Biochemist: The target is an HNH endonuclease from Clostridium, possibly just one domain of it: MSEKYCNECGTSYGVELHHIMSRKQLKPLEDCKHNHVNLCYNHHRDHKTGIHHNRKLYLKYRLIFQNYLEMHLLKDYLTREEIKAVLEIKDKPLDRLLKSITMHKGKYAREDVIIKCMADKKVTEDEILELEL

The starting design is a 93-residue minibinder: MTEFDRELLEELLEAIRKLRELVKSTDDPEEKRKYAKRAAIFMMSQEAVDSDESEEEREYARRKLKEIKEAKDRGDYDRFFDLLEDLVKIELR

Modelled complex:
Amino acid sequence: MSEKYCNECGTSYGVELHHIMSRKQLKPLEDCKHNHVNLCYNHHRDHKTGIHHNRKLYLKYRLIFQNYLEMHLLKDYLTREEIKAVLEIKDKPLDRLLKSITMHKGKYAREDVIIKCMADKKVTEDEILELEL
Amino acid sequence: MTEFDRELLEELLEAIRKLRELVKSTDDPEEKRKYAKRAAIFMMSQEAVDSDESEEEREYARRKLKEIKEAKDRGDYDRFFDLLEDLVKIELR
């Protein structure tokens, strides 16, 4: 608890948990630890530098979460249990997440899962280019 | 490098290794190209979130990217994946 560090700058001062995909955007991933990041006041709540007011920082963490999904959902089609192992969430939230995704022979297409986990809006190529600038 | 940054690079390396195994497990040239392309995209996406690279690191990566692209284009996937893994391992040191 007292050993939490800001993922952006490494300070231990004023560190809070931030949800990359907010509970309003995607409730089923509330307890997904890969959807969590620790951020200090400067990178979380500050009115200029905090993630709620800094578009590059916002896009950076959305891309970090998207990269996690892309890297761990490697098969074109995945079973429910494979998806559960990657997201590490309980059965009820997982069922809520997956209920709108069409199955193909009992499996879920990786792209549909990733898009759903990104609240139907992946980080685009233009947004990735924006980060590089 | 933060512990978080190290974990991201370790996850990248593991994903690249898994894609390498998928390339070895198929005889379909189109599937091989798909998995190799995915590995290249993972590398580029991770570079987009890494703002701490020195100019020396960028120059080294640029030279290696040419070798990586040439290996991918000729279907030399052993060299392609060797080069990708080496780039990530250098960052992990």
């Amino acid at each position: 608890m007292s050993e939490k560090y800001c993922n952006e700058c490494g300070t231990s001062y004023g560190v809070e948990l931030h949800h990359i995909m907010s509970r309003k955007q995607l409730k089923p991933l509330e307890d997904c630890k890969h959807n969590h990041v620790n951020l200090c006041y400067n990178h979380h709540r500050d009115h200029k530098t905090g993630i709620h007011h800094n578009r590059k920082l916002y896009l950076k963490y959305r891309l970090i979460f998207q990269n996690y999904l892309e890297m761990h959902l490697l098969k074109d089609y995945l079973t429910r249990e494979e998806i559960k192992a990657v997201l590490e969430i309980k059965d009820k939230p997982l069922d809520r997440l997956l209920k709108s995704i069409t199955m193909h022979k009992g499996k879920y297409a990786r792209e549909d899962v990733i898009i759903k986990c990104m609240a139907d809006k992946k980080v685009t190529e233009d947004e990735i280019l924006e980060l590089e600038l | 490098m933060t512990e978080f940054d190290r974990e991201l690079l370790e996850e990248l390396l593991e994903a690249i290794r898994k894609l390498r195994e998928l390339v070895k497990s198929t005889d379909d040239p189109e599937e091989k190209r798909k998995y190799a392309k995915r590995a290249a995209i993972f590398m580029m996406s991770q570079e987009a979130v890494d703002s701490d690279e020195s100019e020396e690191e960028r120059e080294y990566a640029r030279r290696k990217l040419k070798e990586i692209k040439e290996a991918k284009d000729r279907g030399d996937y052993d060299r392609f994946f060797d080069l990708l893994e080496d780039l990530v391992k250098i960052e992990l040191r």

How does it sit?

Structural biologist: Every structure and outcome here is computed, and none is measured. The binder presents helices 1 and 2. On helix 1, Phe4 and Leu8 meet target Ile64, Glu11 lies against target Tyr68 and His72, Leu12 and Ala15 cover target Met71, and Lys18 and Leu19 reach target Leu74. On helix 2, Lys34 and Arg38 form salt bridges with target Asp76, Phe42 rests on target Glu70, Met71 and Leu74, and Val49 meets target Lys60, Leu63 and Ile64.

Biochemist: Is Asp5Met with Ile90Val a neutral change as far as binding goes?

Structural biologist: No, it's predicted to be beneficial, and this variant becomes the incumbent. Neither position 5 on helix 1 nor position 90 on helix 4 keeps in touch with the target, before or after, so contacts don't explain the gain.

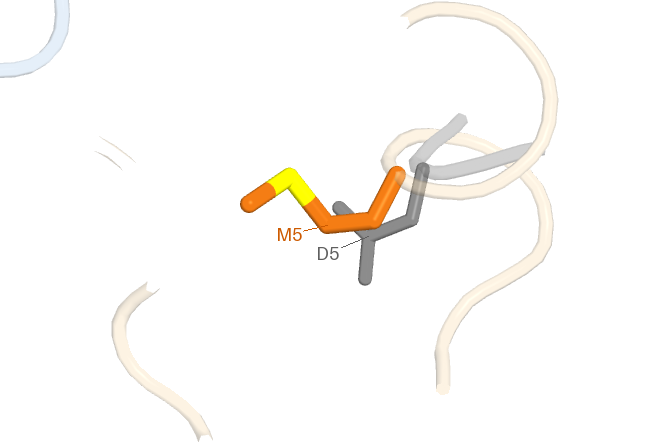
Asp5Met, with the old side chain gray and the new one orange; target residues, blue in these close-ups, are too distant to appear. Here and below, any dashes link polar atoms that lie close in one sampled model; the text follows the consensus of the predictions, so the two can differ.

Biochemist: Rate Phe4Tyr with Glu11Pro as positive, negative, or null for affinity.

Structural biologist: Strongly negative, by prediction. Tyr4 keeps target Asn7 and Ile64 but loses Tyr61, which Phe4 touches in the incumbent. Pro11 still meets target His72, but proline lacks the amide hydrogen a helix needs and may distort helix 1. Either substitution could be responsible.

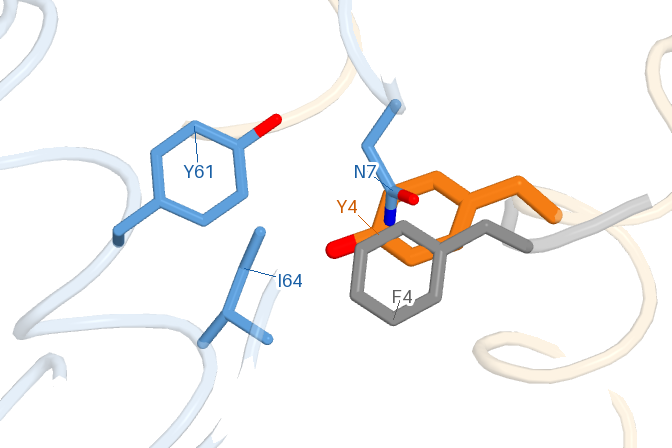
Phe4Tyr beside target Asn7, Tyr61 and Ile64.

Biochemist: Does Glu11Ser with Ala15Ile hurt binding?

Structural biologist: Yes, predicted binding suffers badly. Glu11 lies against target His72 and Ala15 against target Met71 in the incumbent, but this variant can't be placed reliably. Perhaps branched isoleucine overfills alanine's space, or serine makes helix 1 less stable.

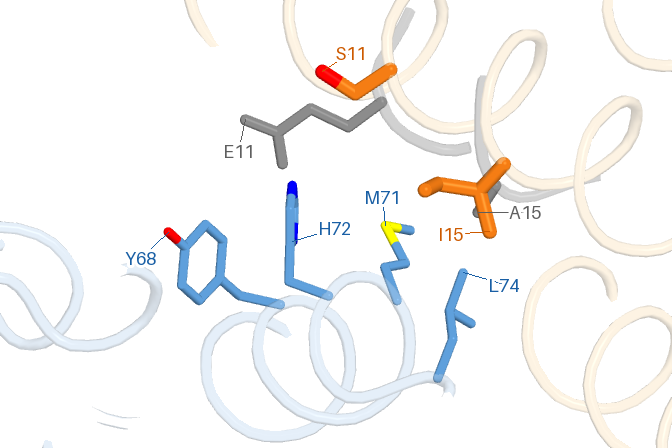
Ala15Ile and Glu11Ser near target Tyr68, Met71, His72 and Leu74.

Biochemist: Could Leu8Tyr with Glu11Arg weaken the interaction?

Structural biologist: Yes, it's expected to weaken it greatly. Tyr8 keeps leucine's contact with target Ile64, reaches Met71 and hydrogen-bonds to Asn67, while Arg11 stays against target His72. However, binder Val49 loses target Ile64. The larger ring may disturb the fit, though the charge reversal at 11 could also matter.

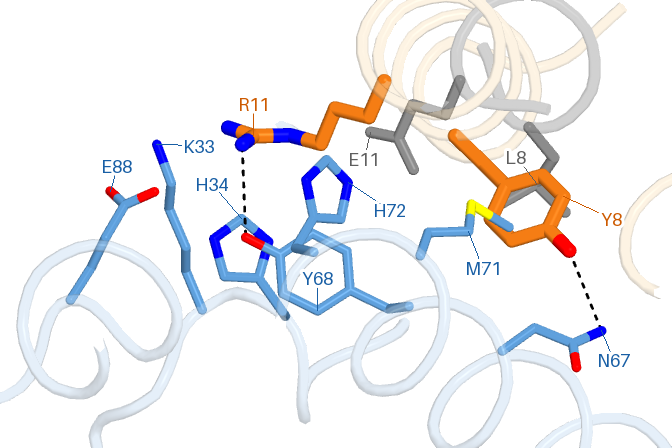
Glu11Arg and Leu8Tyr, with target residues including Asn67, Tyr68, Met71 and His72.

Biochemist: Can you tell me whether Glu57Gln damages the interface?

Structural biologist: No, predicted binding holds about level, and the incumbent stays. Neither side chain at this helix 3 position engages the target, which may be why removing the charge matters little.

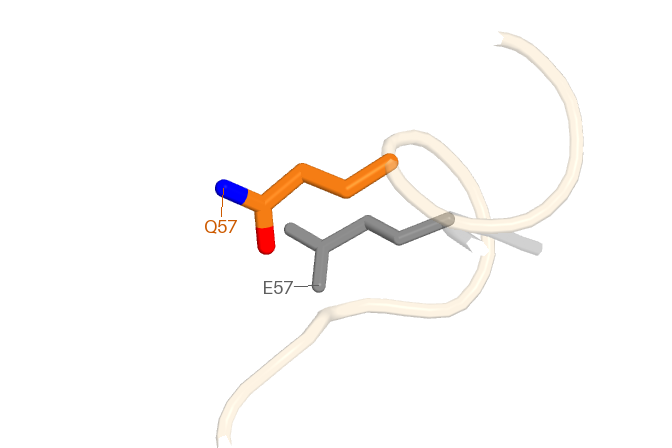
Glu57Gln, with no target residue close enough to draw.

Biochemist: Is the combination of Leu8Met, Arg38Glu and Phe42Tyr neutral?

Structural biologist: No, it's computed to be highly detrimental, and no trustworthy binding arrangement emerges. In the incumbent, Arg38 pairs with target Asp76 and hydrogen-bonds to the target's Leu74 backbone. Glutamate could repel Asp76 instead. But Leu8, on target Ile64, and Phe42, over target Met71, change too, so the blame can't be assigned.

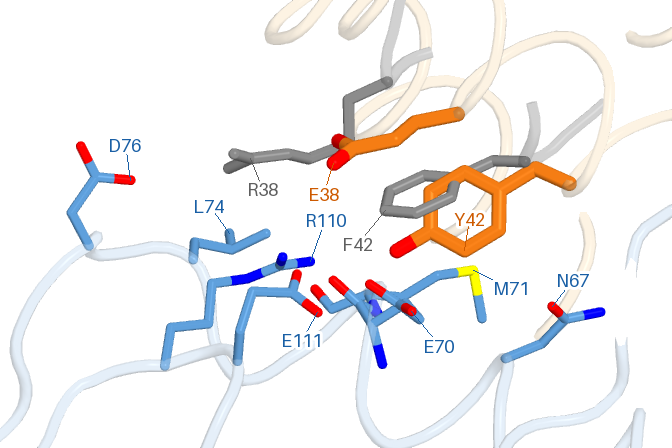
Phe42Tyr and Arg38Glu, with target residues including Glu70, Met71, Leu74, Asp76 and Arg110.

Biochemist: How would you rate Gln46Glu, Arg58Phe and Arg62Gln together?

Structural biologist: Very negative for predicted affinity. On helix 2, Gln46 only grazes target Asn67, whereas Glu46 lies against target Met71, and binder Ser45 gains a hydrogen bond to Asn67. A carboxylate beside greasy methionine may be costly. Positions 58 and 62 on helix 3 remain clear of the target, though they could affect the fold.

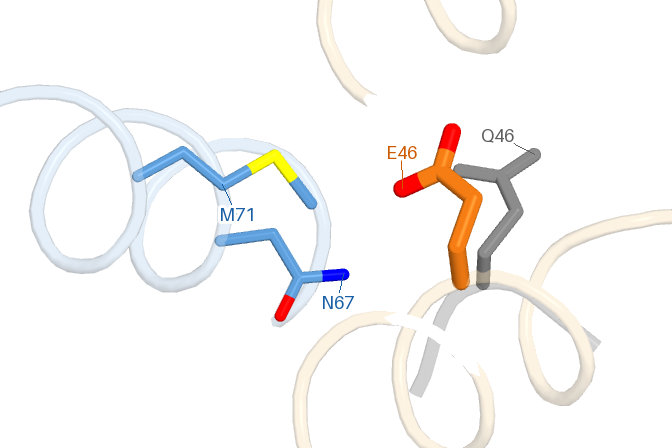
Gln46Glu beside target Asn67 and Met71.

Biochemist: Does Met44Tyr with Val49Asp hurt binding?

Structural biologist: Yes, severely, according to the prediction. Met44 merely brushes target Glu132, and Tyr44 settles against target Ile128. Asp49 gives up valine's hold on target Lys60, Leu63 and Ile64. The binder shifts, losing contact between its Phe4 and target Tyr61, its Glu11 and His72, and its Phe42 and Leu74. I suspect the charge facing a hydrophobic patch, though tyrosine may contribute.

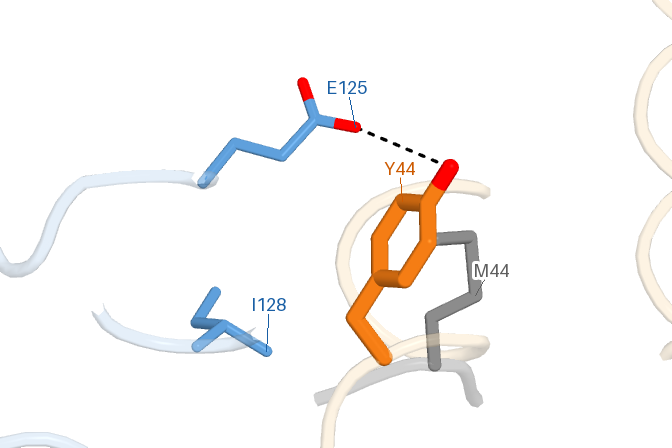
Met44Tyr near target Glu125 and Ile128.

Biochemist: Could Glu55Val with Arg58Met weaken the interaction?

Structural biologist: Unlikely; predicted binding stays similar, so neither is kept. Both helix 3 positions lack lasting target contacts, before and after. The hydrogen bond from binder Ser45 to target Asn67 appears again, without evident benefit.

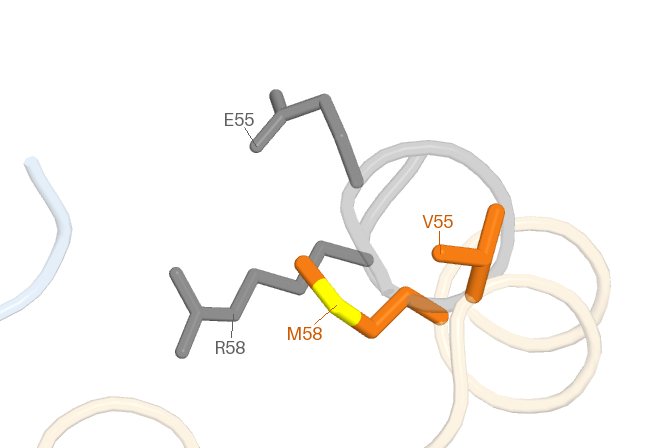
Glu55Val and Arg58Met, with the old binder laid onto the new pose and no target residue near enough to draw.

Biochemist: Would Leu8Phe, Leu19Ile and Gln46Tyr damage the interface?

Structural biologist: Yes, modelled binding suffers greatly. Phe8 leaves target Ile64 for Asn67 and Met71. Ile19 keeps target Leu74, Tyr46 skims target Asn67 as glutamine does, and the bond from binder Ser45 to Asn67 recurs. This is another setback involving a ring at 8, which suggests leucine fits better, although no variant changes it alone.

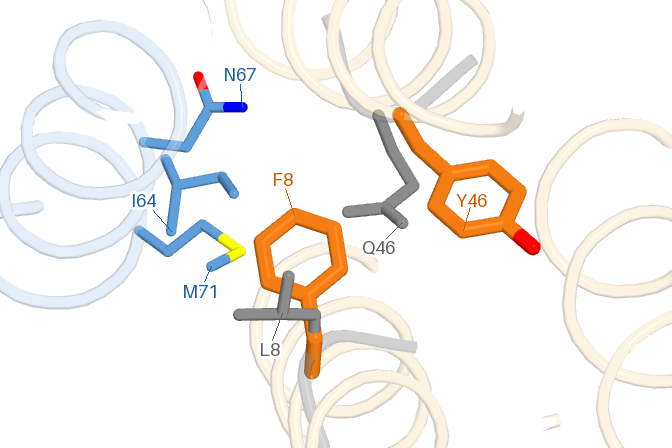
Leu8Phe and Gln46Tyr near target Ile64, Asn67 and Met71.

Biochemist: Is Leu12Phe neutral for binding?

Structural biologist: No, it's predicted to be very detrimental, and here a single substitution is responsible. Phe12 still meets target Met71, but binder Glu11 loses target His72 and binder Phe42 loses target Leu74. The ring probably crowds the space around Met71, displacing neighbors on both helices.

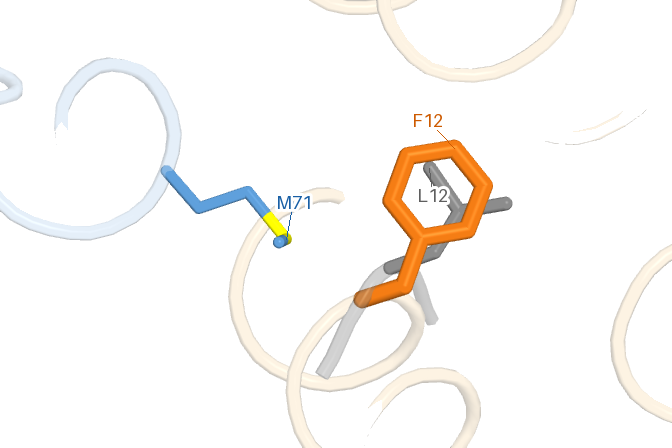
Leu12Phe beside target Met71.

Biochemist: Rate Ser45Thr with Ala48Arg for affinity.

Structural biologist: Markedly negative, the prediction says. On helix 2, Thr45 adds target Asn67 to serine's contact with Leu63. Ala48 sits lightly among target Leu63, Ile128, Leu131 and Glu132, whereas Arg48 rests only against Ile128. That largely hydrophobic corner may lack room for a long, charged side chain, or threonine's branch may fit poorly.

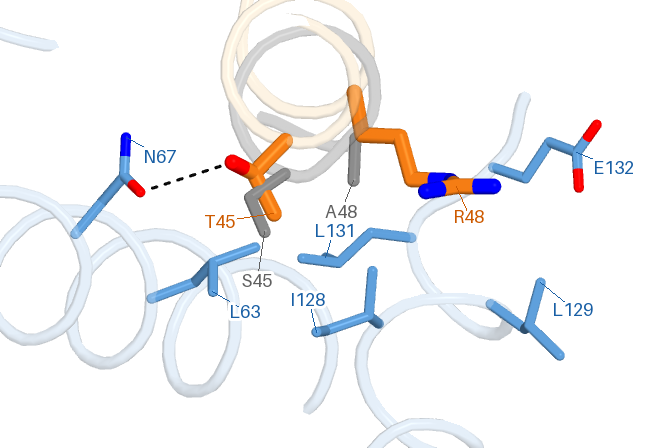
Ala48Arg and Ser45Thr, with target residues including Leu63, Asn67, Ile128, Leu131 and Glu132.

Biochemist: Does Phe42Leu hurt binding?

Structural biologist: No, it's predicted to help, and it joins Met5 and Val90 in the new incumbent. Leu42 keeps target Glu70 and Met71 while releasing Leu74, and binder Glu11 moves from target His72 to Met71. A smaller hydrophobic side chain may let the helices settle more comfortably around that methionine.

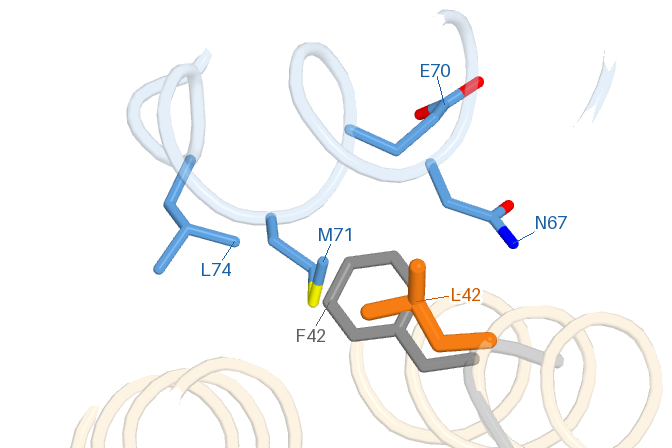
Phe42Leu with target Asn67, Glu70, Met71 and Leu74.

Biochemist: Could Leu19Arg, Met44Ile and Ser51Thr weaken the interaction?

Structural biologist: Unlikely; they're expected to strengthen it, and all three carry forward. Arg19 retains leucine's contact with target Leu74, adds Met71, and hydrogen-bonds to the backbone of target Glu70 and Met71. Arginine suits such carbonyls near a helix end, apparently despite the like charge of nearby target Arg110. In the binder's loop, Thr51 hydrogen-bonds to target Lys60, which serine scarcely reaches. Ile44 sits more loosely against target Ile128 than methionine does. Binder Leu42 and Ser45 also engage target Asn67, while binder Glu11 leaves Met71. The new hydrogen bonds may explain the gain, but no substitution can be credited alone.

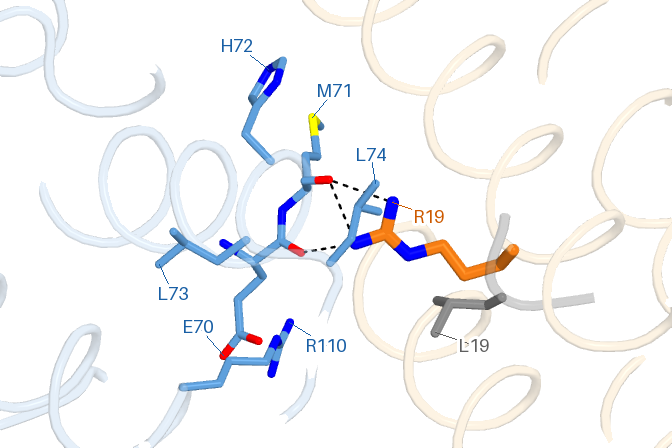
Leu19Arg with target Glu70, Met71, His72, Leu73, Leu74 and Arg110.

Biochemist: Can you say whether Phe4Thr with Thr51Trp damages the interface?

Structural biologist: Yes, predicted binding suffers. Phe4 covers target Asn7, Tyr61 and Ile64, but Thr4 only brushes Asn7, and binder Leu8 loses Ile64 as well. Trp51 spreads over target Lys56, Leu57 and Lys60 but forfeits the hydrogen bond to Lys60. That added surface seemingly fails to repay the losses.

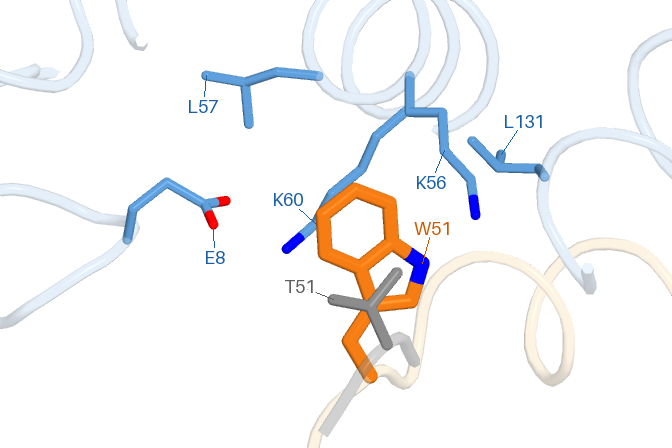
Thr51Trp, with target residues including Lys56, Leu57 and Lys60.

Biochemist: Is Glu47Ile a neutral change?

Structural biologist: Yes, about neutral in the prediction, so the incumbent stands. Although position 47 is on helix 2, neither side chain makes a persistent target contact, so isoleucine presumably has nothing there to grip.

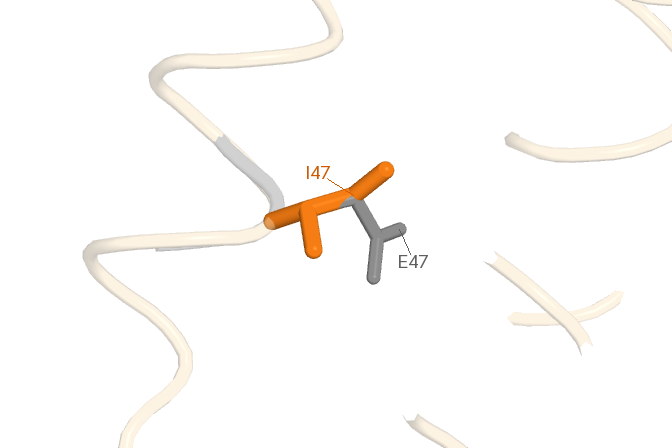
Glu47Ile, with no target residue within drawing range.

Biochemist: Rate Leu42Tyr, Ser45Val and Ala48Gln together.

Structural biologist: Negative for computed affinity. Tyr42 keeps leucine's contacts and adds a hydrogen bond to the target's Glu70 backbone. Val45 adds target Ile128, while Gln48 keeps target Leu131 but loses Glu132. Binder Lys37 gains a salt bridge with target Glu125, and binder Arg62 reaches target Leu133. These gains don't explain the decline, but all three side chains are larger and may keep helix 2 from seating well.

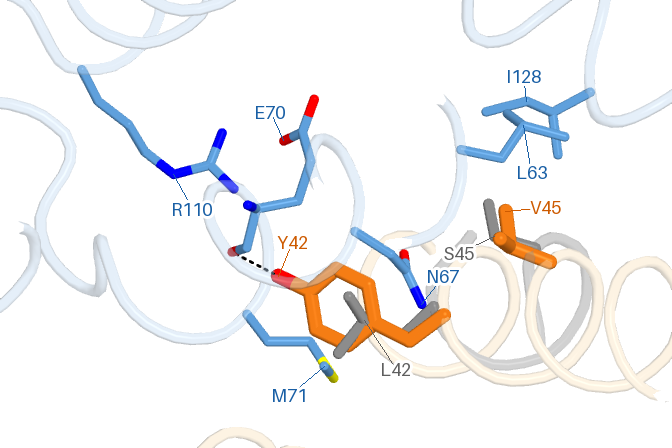
Leu42Tyr and Ser45Val, with target residues including Leu63, Asn67, Glu70, Met71 and Ile128.

Biochemist: Which design comes out best overall?

Structural biologist: The one carrying Asp5Met, Leu19Arg, Phe42Leu, Met44Ile, Ser51Thr and Ile90Val. It's predicted to bind far better than the starting design, with a confidently modelled interface.

Its sequence is: MTEFMRELLEELLEAIRKRRELVKSTDDPEEKRKYAKRAAILMISQEAVDTDESEEEREYARRKLKEIKEAKDRGDYDRFFDLLEDLVKVELR

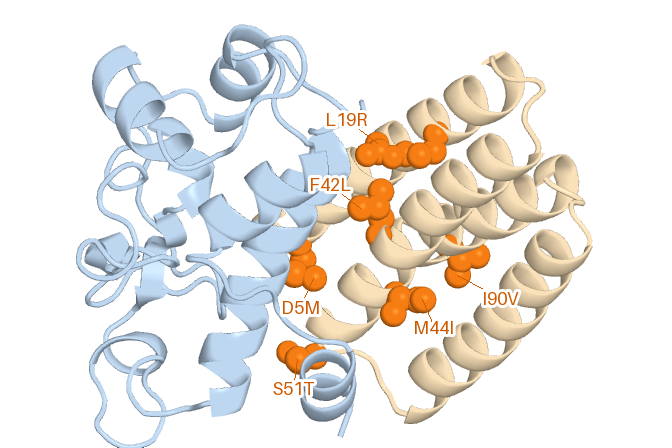
The final complex, with the target pale blue, the binder pale orange and side chains that differ from the start as orange spheres.

Biochemist: So what does this target want from a binder?

Structural biologist: The predictions favor closely fitted hydrophobic side chains along the target helix bearing Leu63, Ile64 and Met71. Around target Met71, that means the binder's Leu12, Ala15 and Leu42; leucine outperforms phenylalanine at both 12 and 42 in single substitutions. Around target Ile64, it means the binder's aromatic Phe4 and aliphatic Leu8 and Val49. Small residues at binder positions 45 and 48 appear to suit target Leu63 and Leu131, though that evidence comes from combined substitutions.

At the edges, the favored design uses polar groups: binder Lys34 and Arg38 pair with target Asp76, binder Arg19 bonds to the target backbone at Glu70 and Met71, and binder Thr51 bonds to target Lys60.

The predictions argue most directly against extra bulk around target Met71. More tentatively, they disfavor rings at binder position 8, proline within helix 1, and acidic residues at 38, 46 or 49. Added contacts alone are a poor guide, since several variants gain them and still lose predicted affinity.